Notebook: sequence changes in a nanobody against an Actinomycetes transcriptional activator

The target is a transcriptional activator from Actinomycetes, possibly one domain of it: MLDGTEAVKRASQFELPADTPRERVGHHWIDLARGQLYHGDRRQALVALQKARRIAPSQTRYHPMVHETIRVLVHHEHRRSDTLSGFARWIGLKL
The starting binder is a nanobody (VHH), its residues numbered straight along the chain: EVQLVESGGGVVQPGGSLRLSCVASRINFRDAVMAWYRQTPGNQRDWLATILDSGSTIYADSVKGRFTVSRDNAKNTVYLQMNSLRPEDTALYYCRDLWNDYWGQGTLVTVSS

Computed backbone of the complex, before any changes:
């Protein structure tokens, strides 16, 4: 399992030129979301996952790290936003 | 348009120090993830350091202990403090907004006797 510090390092080393395949761009946002979560920014982690969802929906929906990230966000949220709840339902996570 | 403008580069002797600045405009800087890179002729850009919107910092092993990244959200500015500079630190230094994949034009640092 990739820790949040390593996810940030990987995202930092990956450039996104205009011809980058959608799945690689999506993975960039998934890495940033994981890094932000483990460095304490839960709101921005969700924003990064929404970017990944927009660019690469199939990859994002079934990605194990997306599922883990959403589970952690759901666990820590005393009051879940409509956005978080909608994302969790979209990936099939039981709330 | 988003603009990232680096400054603070120059010529410095080995062992010296230099502070680079990168001023961002037309982005939500408080939420931005900012990073520093450098590039020497004929080589790919090397990642140096990243600072998250939370303020947490992550460094490449090659610069850990010598370089410090920091941010000032009130000024929309990210900094790179470079200490104990060596001739091999000579490069064009870039800042980047990882969130949006925007790059600055770079500022040149030359470390020479």
């Amino acid at each position: 399992m990739l820790d949040g510090t390593e996810a940030v390092k990987r995202a930092s080393q990956f450039e996104l030129p205009a011809d980058t395949p959608r799945e690689r761009v999506g993975h960039h946002w998934i890495d940033l979301a994981r890094g932000q979560l483990y460095h304490g920014d839960r709101r921005q982690a969700l924003v990064a996952l929404q970017k990944a969802r927009r660019i690469a929906p199939s990859q994002t929906r079934y990605h194990p790290m997306v599922h883990e990230t959403i589970r952690v966000l759901v666990h820590h949220e005393h009051r879940r936003s409509d956005t978080l709840s909608g994302f969790a339902r979209w990936i099939g996570l039981k709330l | 348009e988003v603009q990232l403008v680096e400054s603070g580069g120059g010529v410095v002797q080995p062992g010296g120090s230099l502070r680079l600045s990168c001023v961002a405009s037309r982005i939500n800087f408080r939420d931005a993830v900012m990073a520093w890179y450098r590039q020497t002729p004929g080589n790919q850009r090397d990642w140096l350091a990243t600072i998250l919107d939370s303020g947490s910092t992550i460094y490449a092993d090659s610069v850990k202990g010598r370089f410090t990244v920091s941010r000032d959200n009130a000024k929309n500015t990210v900094y790179l403090q470079m200490n104990s500079l060596r001739p091999e630190d000579t490069a064009l230094y870039y800042c980047r907004d990882l969130w949006n994949d925007y790059w600055g034009q770079g500022t040149l640092v030359t470390v020479s006797s």
Structures and outcomes here are all computed; nobody has tested any of these effects at the bench, so they stand as model predictions.

The first mutant is S54Q/I58S, made on the starting design. Both positions are in CDR2. S54 uses its side chain to H-bond the backbone of target H39, and I58 lies against target T5, V8, K9 and H39. What S54Q/I58S does, basically, is reduce predicted binding, by a large margin. The starting design stays the best so far. The model finds no dependable placement for the mutant, so there are no new contacts to read. Serine at 58 is small and polar where isoleucine filled a largely greasy spot, which may be part of the trouble, but the two swaps are not separated.

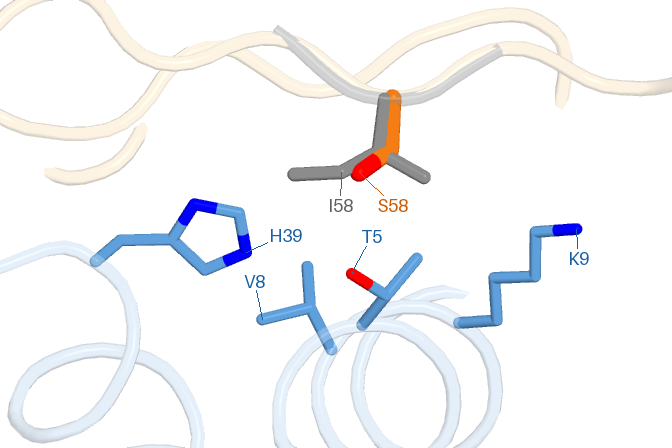
Close-up of I58S laid onto the earlier design's pose, with the old side chain in gray, the new one in orange and target residues T5, V8, K9 and H39 in blue. Only one of the repeated predictions is pictured each time, with dashes for its possible hydrogen bonds; only those that persist from model to model count as bonds in the text.

The next mutant is D31S/D101N. D31, in CDR1, H-bonds target Q44 through its own backbone and also lies against it. D101, in CDR3, reaches the backbone of target L16 with its side chain and rests on that residue. In the D31S/D101N variant, recognition of the target is predicted to be better, a plain gain, and both swaps are carried forward. S31 keeps the backbone H-bond to Q44, and N101 keeps both contacts with L16. R96 of the binder now also touches target E15, while L98 loses a backbone H-bond to target H28. Both swaps remove a negative charge, and at 101 that may help because acidic E15 sits right beside L16 in the target chain. Which swap matters more is not shown.

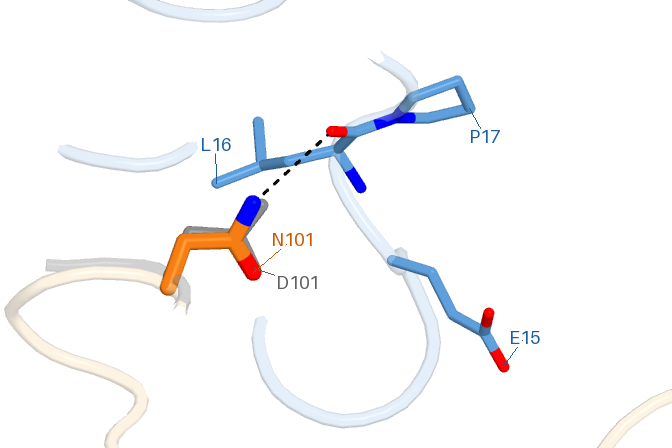
Close-up of D101N, with target residues E15, L16 and P17.

Now S56Q, a single swap in CDR2. S56 lies against target H39. The binder is changed by S56Q. What follows for predicted binding is no net effect, and the best design so far is kept without it. Q56 still rests on H39 and adds an H-bond to it, but the backbone H-bond from S31 to target Q44 disappears. The gain and the loss may roughly cancel.

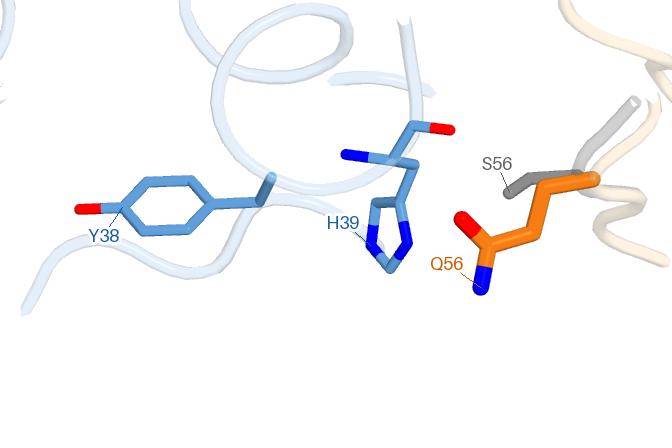
Close-up of S56Q, with target residues Y38 and H39.

The S31T/W99V mutant pairs a CDR1 swap with a CDR3 swap. S31 has its backbone H-bond to target Q44. W99 is the broadest side chain in the site, spread over target W29, Q36, Q44, V47, A48 and K51. The interface with the target after S31T/W99V is, by prediction, plausibly as stable as before, and neither swap is carried forward. T31 rests on Q44 without the H-bond. V99 makes only slight contact with W29, L32 and K51. Elsewhere, binder D53 comes up against target D41, and L98 regains its backbone H-bond to H28. The contacts don't explain why so much lost tryptophan surface costs so little.

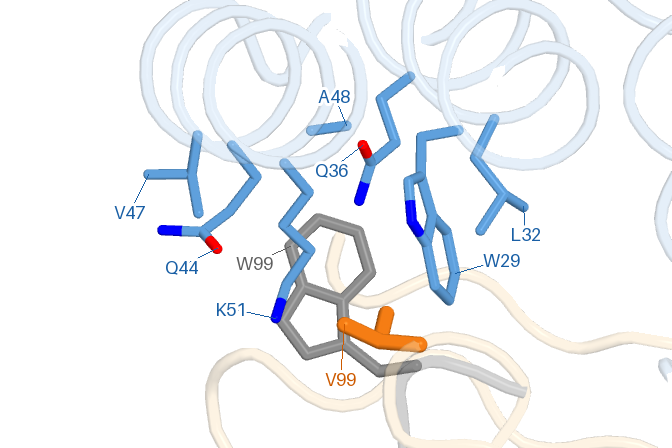
Close-up of W99V, with target residues W29, L32, Q36, Q44, V47, A48 and K51.

L52Q/D53P changes two neighbors in CDR2. L52 lies on target V8 and H39. D53 H-bonds target Q36 and has a like charge, target D41, close by. What L52Q/D53P does, basically, is reduce predicted binding, and the drop is large. The best design so far is unchanged. No reliable pose comes out. Proline's side chain cannot form the H-bond that D53 makes, and glutamine is a polar stand-in for a greasy leucine; either could contribute, and the pair doesn't say which.

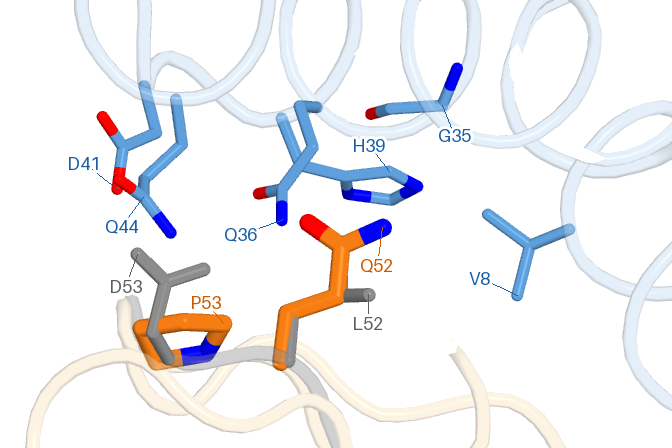
Close-up of L52Q and D53P laid onto the earlier design's pose, with target residues V8, G35, Q36, H39, D41 and Q44.

D53T/N101D comes next. D53 again starts with its H-bond to target Q36 and its uneasy closeness to D41. N101 holds the backbone of target L16 through its side chain and rests on L16; the swap restores the starting aspartate there. In the D53T/N101D variant, recognition of the target is predicted to be much poorer, and the best design so far stands. The model cannot place this binder with any assurance. Threonine is shorter-reaching than a carboxylate side chain and may not recover the Q36 contact, but with 101 changed too, the cause stays open.

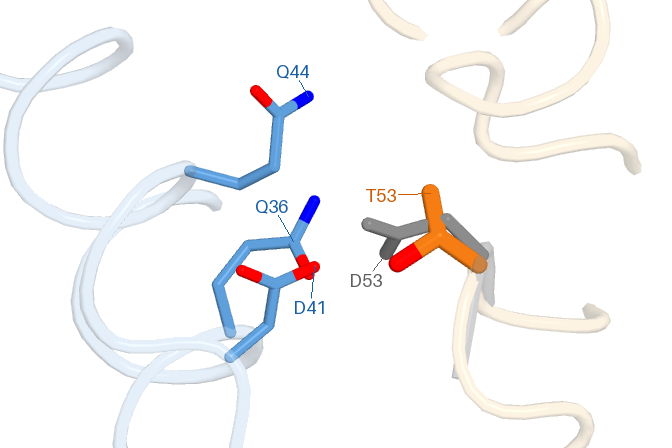
Close-up of D53T laid onto the earlier design's pose, with target residues Q36, D41 and Q44.

Back to position 56, with S56L alone. S56 lies against target H39. The binder is changed by S56L. What follows for predicted binding is a large impairment, so serine stays in the best design so far. The pose is lost as far as the model can tell. Leucine cannot H-bond and is bulkier than serine. Since the longer but polar Q56 was tolerated, the greasy character looks a likelier problem than size alone.

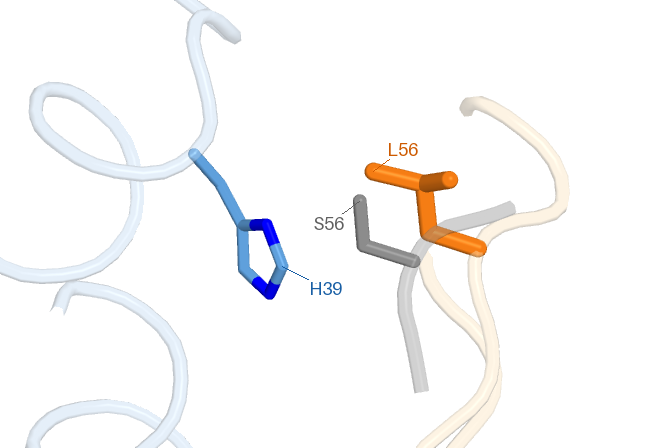
Close-up of S56L, with target residue H39.

The I58L/R96N mutant touches CDR2 and CDR3. I58 lies against target T5, V8, K9 and H39. R96 H-bonds the backbone of target S12 and F14 with its side chain and touches E15. The interface with the target after I58L/R96N is plausibly far less stable, on the model's estimate, and the best design so far holds. Again there is no trustworthy pose. Asparagine is shorter than arginine and carries no positive charge to set near E15, which may matter. Leucine is as greasy as isoleucine but shaped differently, and its share of the loss is unknown.

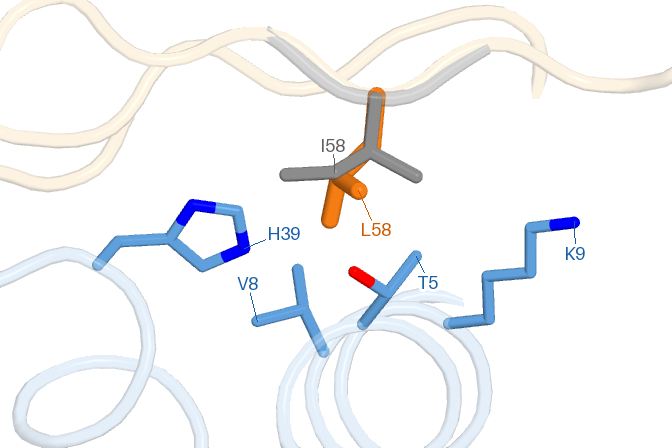
Close-up of I58L laid onto the earlier design's pose, with target residues T5, V8, K9 and H39.

I58Q tests position 58 by itself. The isoleucine has the same neighbors on the target: T5, V8, K9 and H39. What I58Q does, basically, is reduce predicted binding, once more by a lot. The best design so far keeps I58. The model offers no firm placement. Here a single swap carries the whole effect, and the likely reason is polarity: glutamine has length enough, but its amide is a poor match for a spot beside V8 that a greasy side chain had filled.

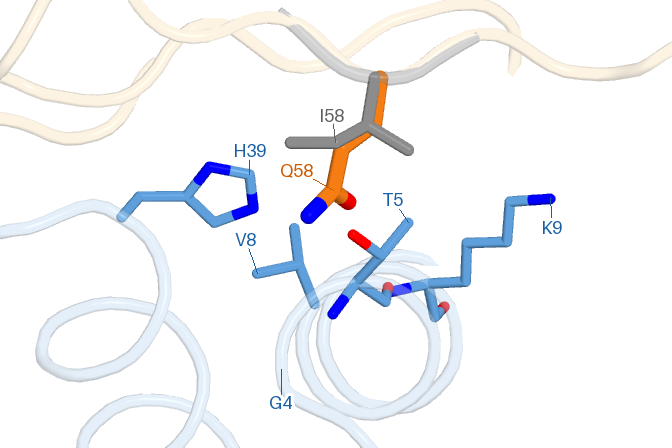
Close-up of I58Q laid onto the earlier design's pose, with target residues G4, T5, V8, K9 and H39.

Y59I/L98K is the next mutant. Y59, at the end of CDR2, has only slight contact with target K9. L98, in CDR3, lies on target S12. In the Y59I/L98K variant, recognition of the target is predicted to be much poorer, and neither swap is kept. No pose can be relied on. Lysine puts a positive charge where a greasy side chain sat against the target, which is a plausible cost. Y59I may add to it, though Y59 had little contact to lose.

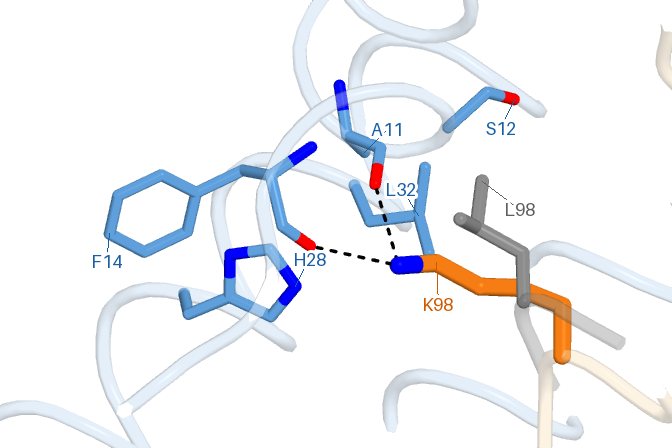
Close-up of L98K, with target residues A11, S12, F14, H28 and L32.

D53S/N101D returns to two positions already visited. D53 H-bonds target Q36 near D41, and N101 holds L16 as before. The binder is changed by D53S/N101D. What follows for predicted binding is a large impairment, and the best design so far is untouched. This time the model puts the binder in a different pose: S53 grazes target V72 and H75, and D101 has no lasting contact with the target. Serine is shorter than aspartate and may fail to hold Q36, but the restored charge at 101 is an equal suspect.

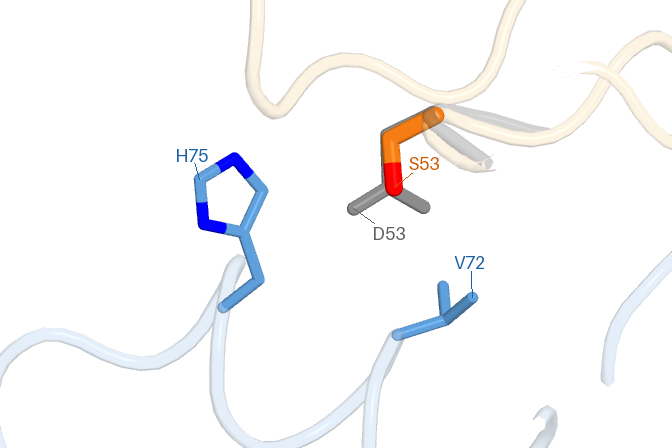
Close-up of D53S, the old binder laid onto the new pose, with target residues V72 and H75.

V33H/T50Q changes one residue in CDR1 and one in CDR2. V33 has slight contact with target Q36. T50 lies on target V8 and H-bonds S12. The interface with the target after V33H/T50Q is plausibly far less stable, as predicted, and the best design so far remains. No settled pose emerges. Both new side chains are larger and polar, so crowding at either position is a fair guess, though no more than that.

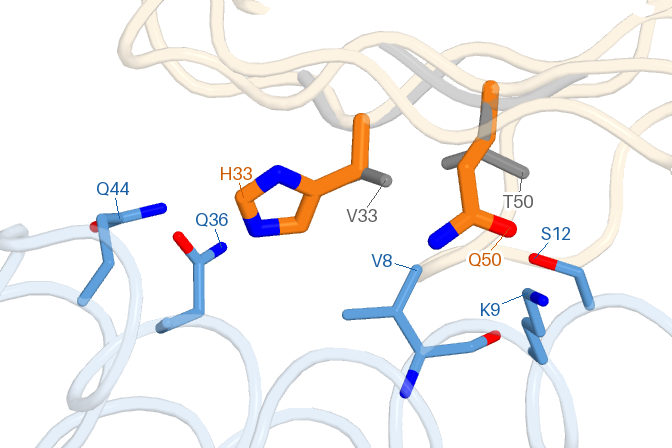
Close-up of V33H and T50Q laid onto the earlier design's pose, with target residues V8, K9, S12, Q36 and Q44.

D53N/S56R stays within CDR2. D53 has its H-bond to target Q36 and the like charge of D41 nearby; S56 lies on target H39. What D53N/S56R does, basically, is leave predicted binding as it was, and the best design so far goes on without it. N53 keeps the H-bond to Q36 and sheds the like charge. R56 rests on H39 and H-bonds it. L98 now touches target H28 and W99 touches L32, but S31 loses its backbone H-bond to Q44. New contacts and a lost one may balance out.

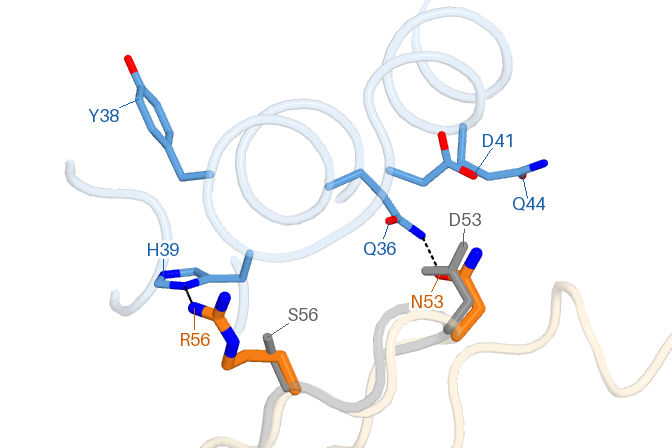
Close-up of D53N and S56R, with target residues Q36, Y38, H39, D41 and Q44.

V33I is a single, conservative swap in CDR1. V33 has only its slight contact with target Q36. In the V33I variant, recognition of the target is predicted to be better, a plain gain, and I33 joins the best design so far. I33 now lies properly against Q36, and W99 reaches target L32. Some contacts go: the S31 backbone H-bond to Q44, the R96 touch on E15, and the N101 H-bond to the backbone of L16. Isoleucine is one carbon larger than valine, and that bit of extra greasy surface probably outweighs the losses.

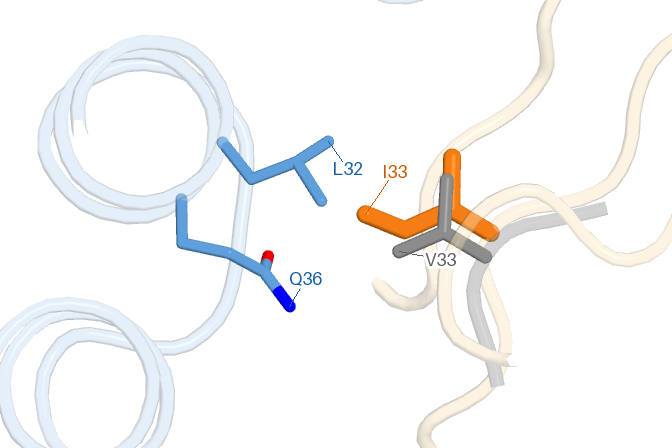
Close-up of V33I, with target residues L32 and Q36.

S54Y/L98K pairs CDR2 with CDR3. S54 H-bonds the backbone of target H39 through its side chain. L98 now lies on target A11, S12 and L32. The binder is changed by S54Y/L98K. What follows for predicted binding is a large impairment, and the best design so far is kept. The model gives no pose worth trusting. Lysine's charge is a poor replacement for leucine beside A11 and L32, and tyrosine is far bulkier than serine; either or both may be to blame.

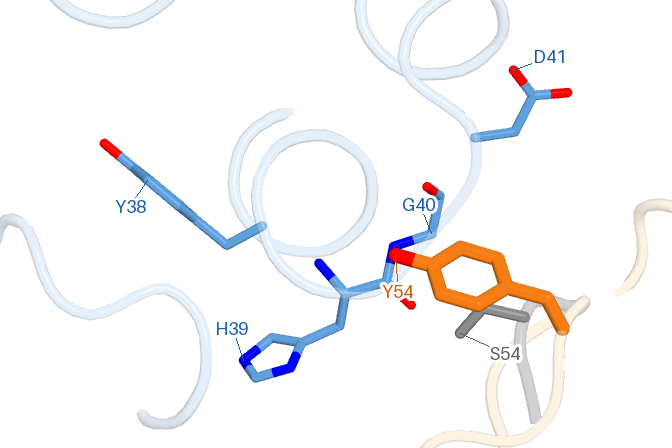
Close-up of S54Y laid onto the earlier design's pose, with target residues Y38, H39, G40 and D41.

L52F/I58V changes two greasy residues in CDR2. L52 lies on target V8 and H39, and I58 on T5, V8, K9 and H39. The interface with the target after L52F/I58V is, by prediction, plausibly more stable, a plain gain, and both swaps are carried forward. F52 spreads over V8, G35, Q36, H39 and G40. V58 keeps V8 and K9 but gives up T5 and H39, and S56 gains an H-bond to H39. The larger aromatic ring at 52 probably pays for the trimmed side chain at 58, though the two are not tested apart.

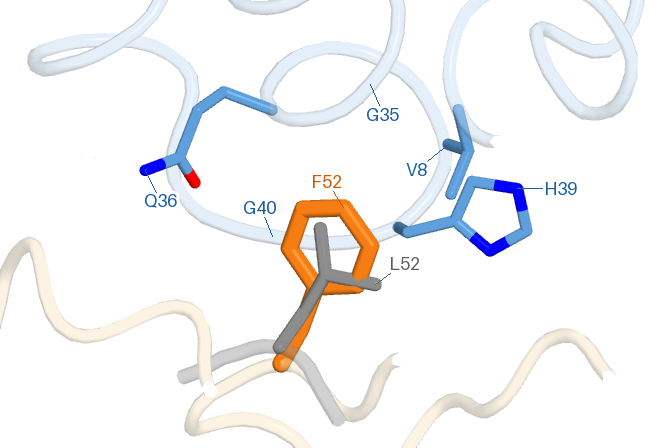
Close-up of L52F, with target residues V8, G35, Q36, H39 and G40.

The overall best is this last mutant, which carries D31S, V33I, L52F, I58V and D101N and is predicted to bind far better than the start: EVQLVESGGGVVQPGGSLRLSCVASRINFRSAIMAWYRQTPGNQRDWLATIFDSGSTVYADSVKGRFTVSRDNAKNTVYLQMNSLRPEDTALYYCRDLWNNYWGQGTLVTVSS

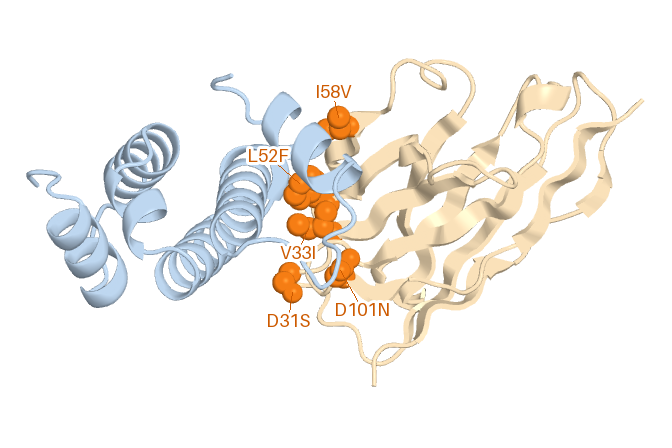
The whole final complex, target in pale blue and binder in pale orange, with the side chains that differ from the start as orange spheres.

What the predictions favor against this target is a greasy CDR2 and CDR1 surface edged with polar contacts. Position 58 wants a mid-sized branched greasy residue, I or V; Q alone is very costly, and S and L both fail in company. Position 52 favors a large greasy side chain, with F over L likely, and 33 favors I over V. Position 56, facing target H39, accepts S, Q or R but not L.

In CDR3, L98 looks worth keeping greasy, since K fails in both pairs that carry it. R96 is best left to hold the backbone of S12 and F14. W99 covers the most target surface, yet V is tolerated alongside S31T, so it may not be essential. N at 101 looks safer than D, though D was never tested alone in the improved design. At 53, D or N can H-bond Q36, while P, T and S appear only in mutants that fail. S54 and T50 make small polar contacts that larger side chains seem to upset, again judged only from pairs. Y37, R45 and W47 also touch the target and were never varied, so keeping them is the cautious choice.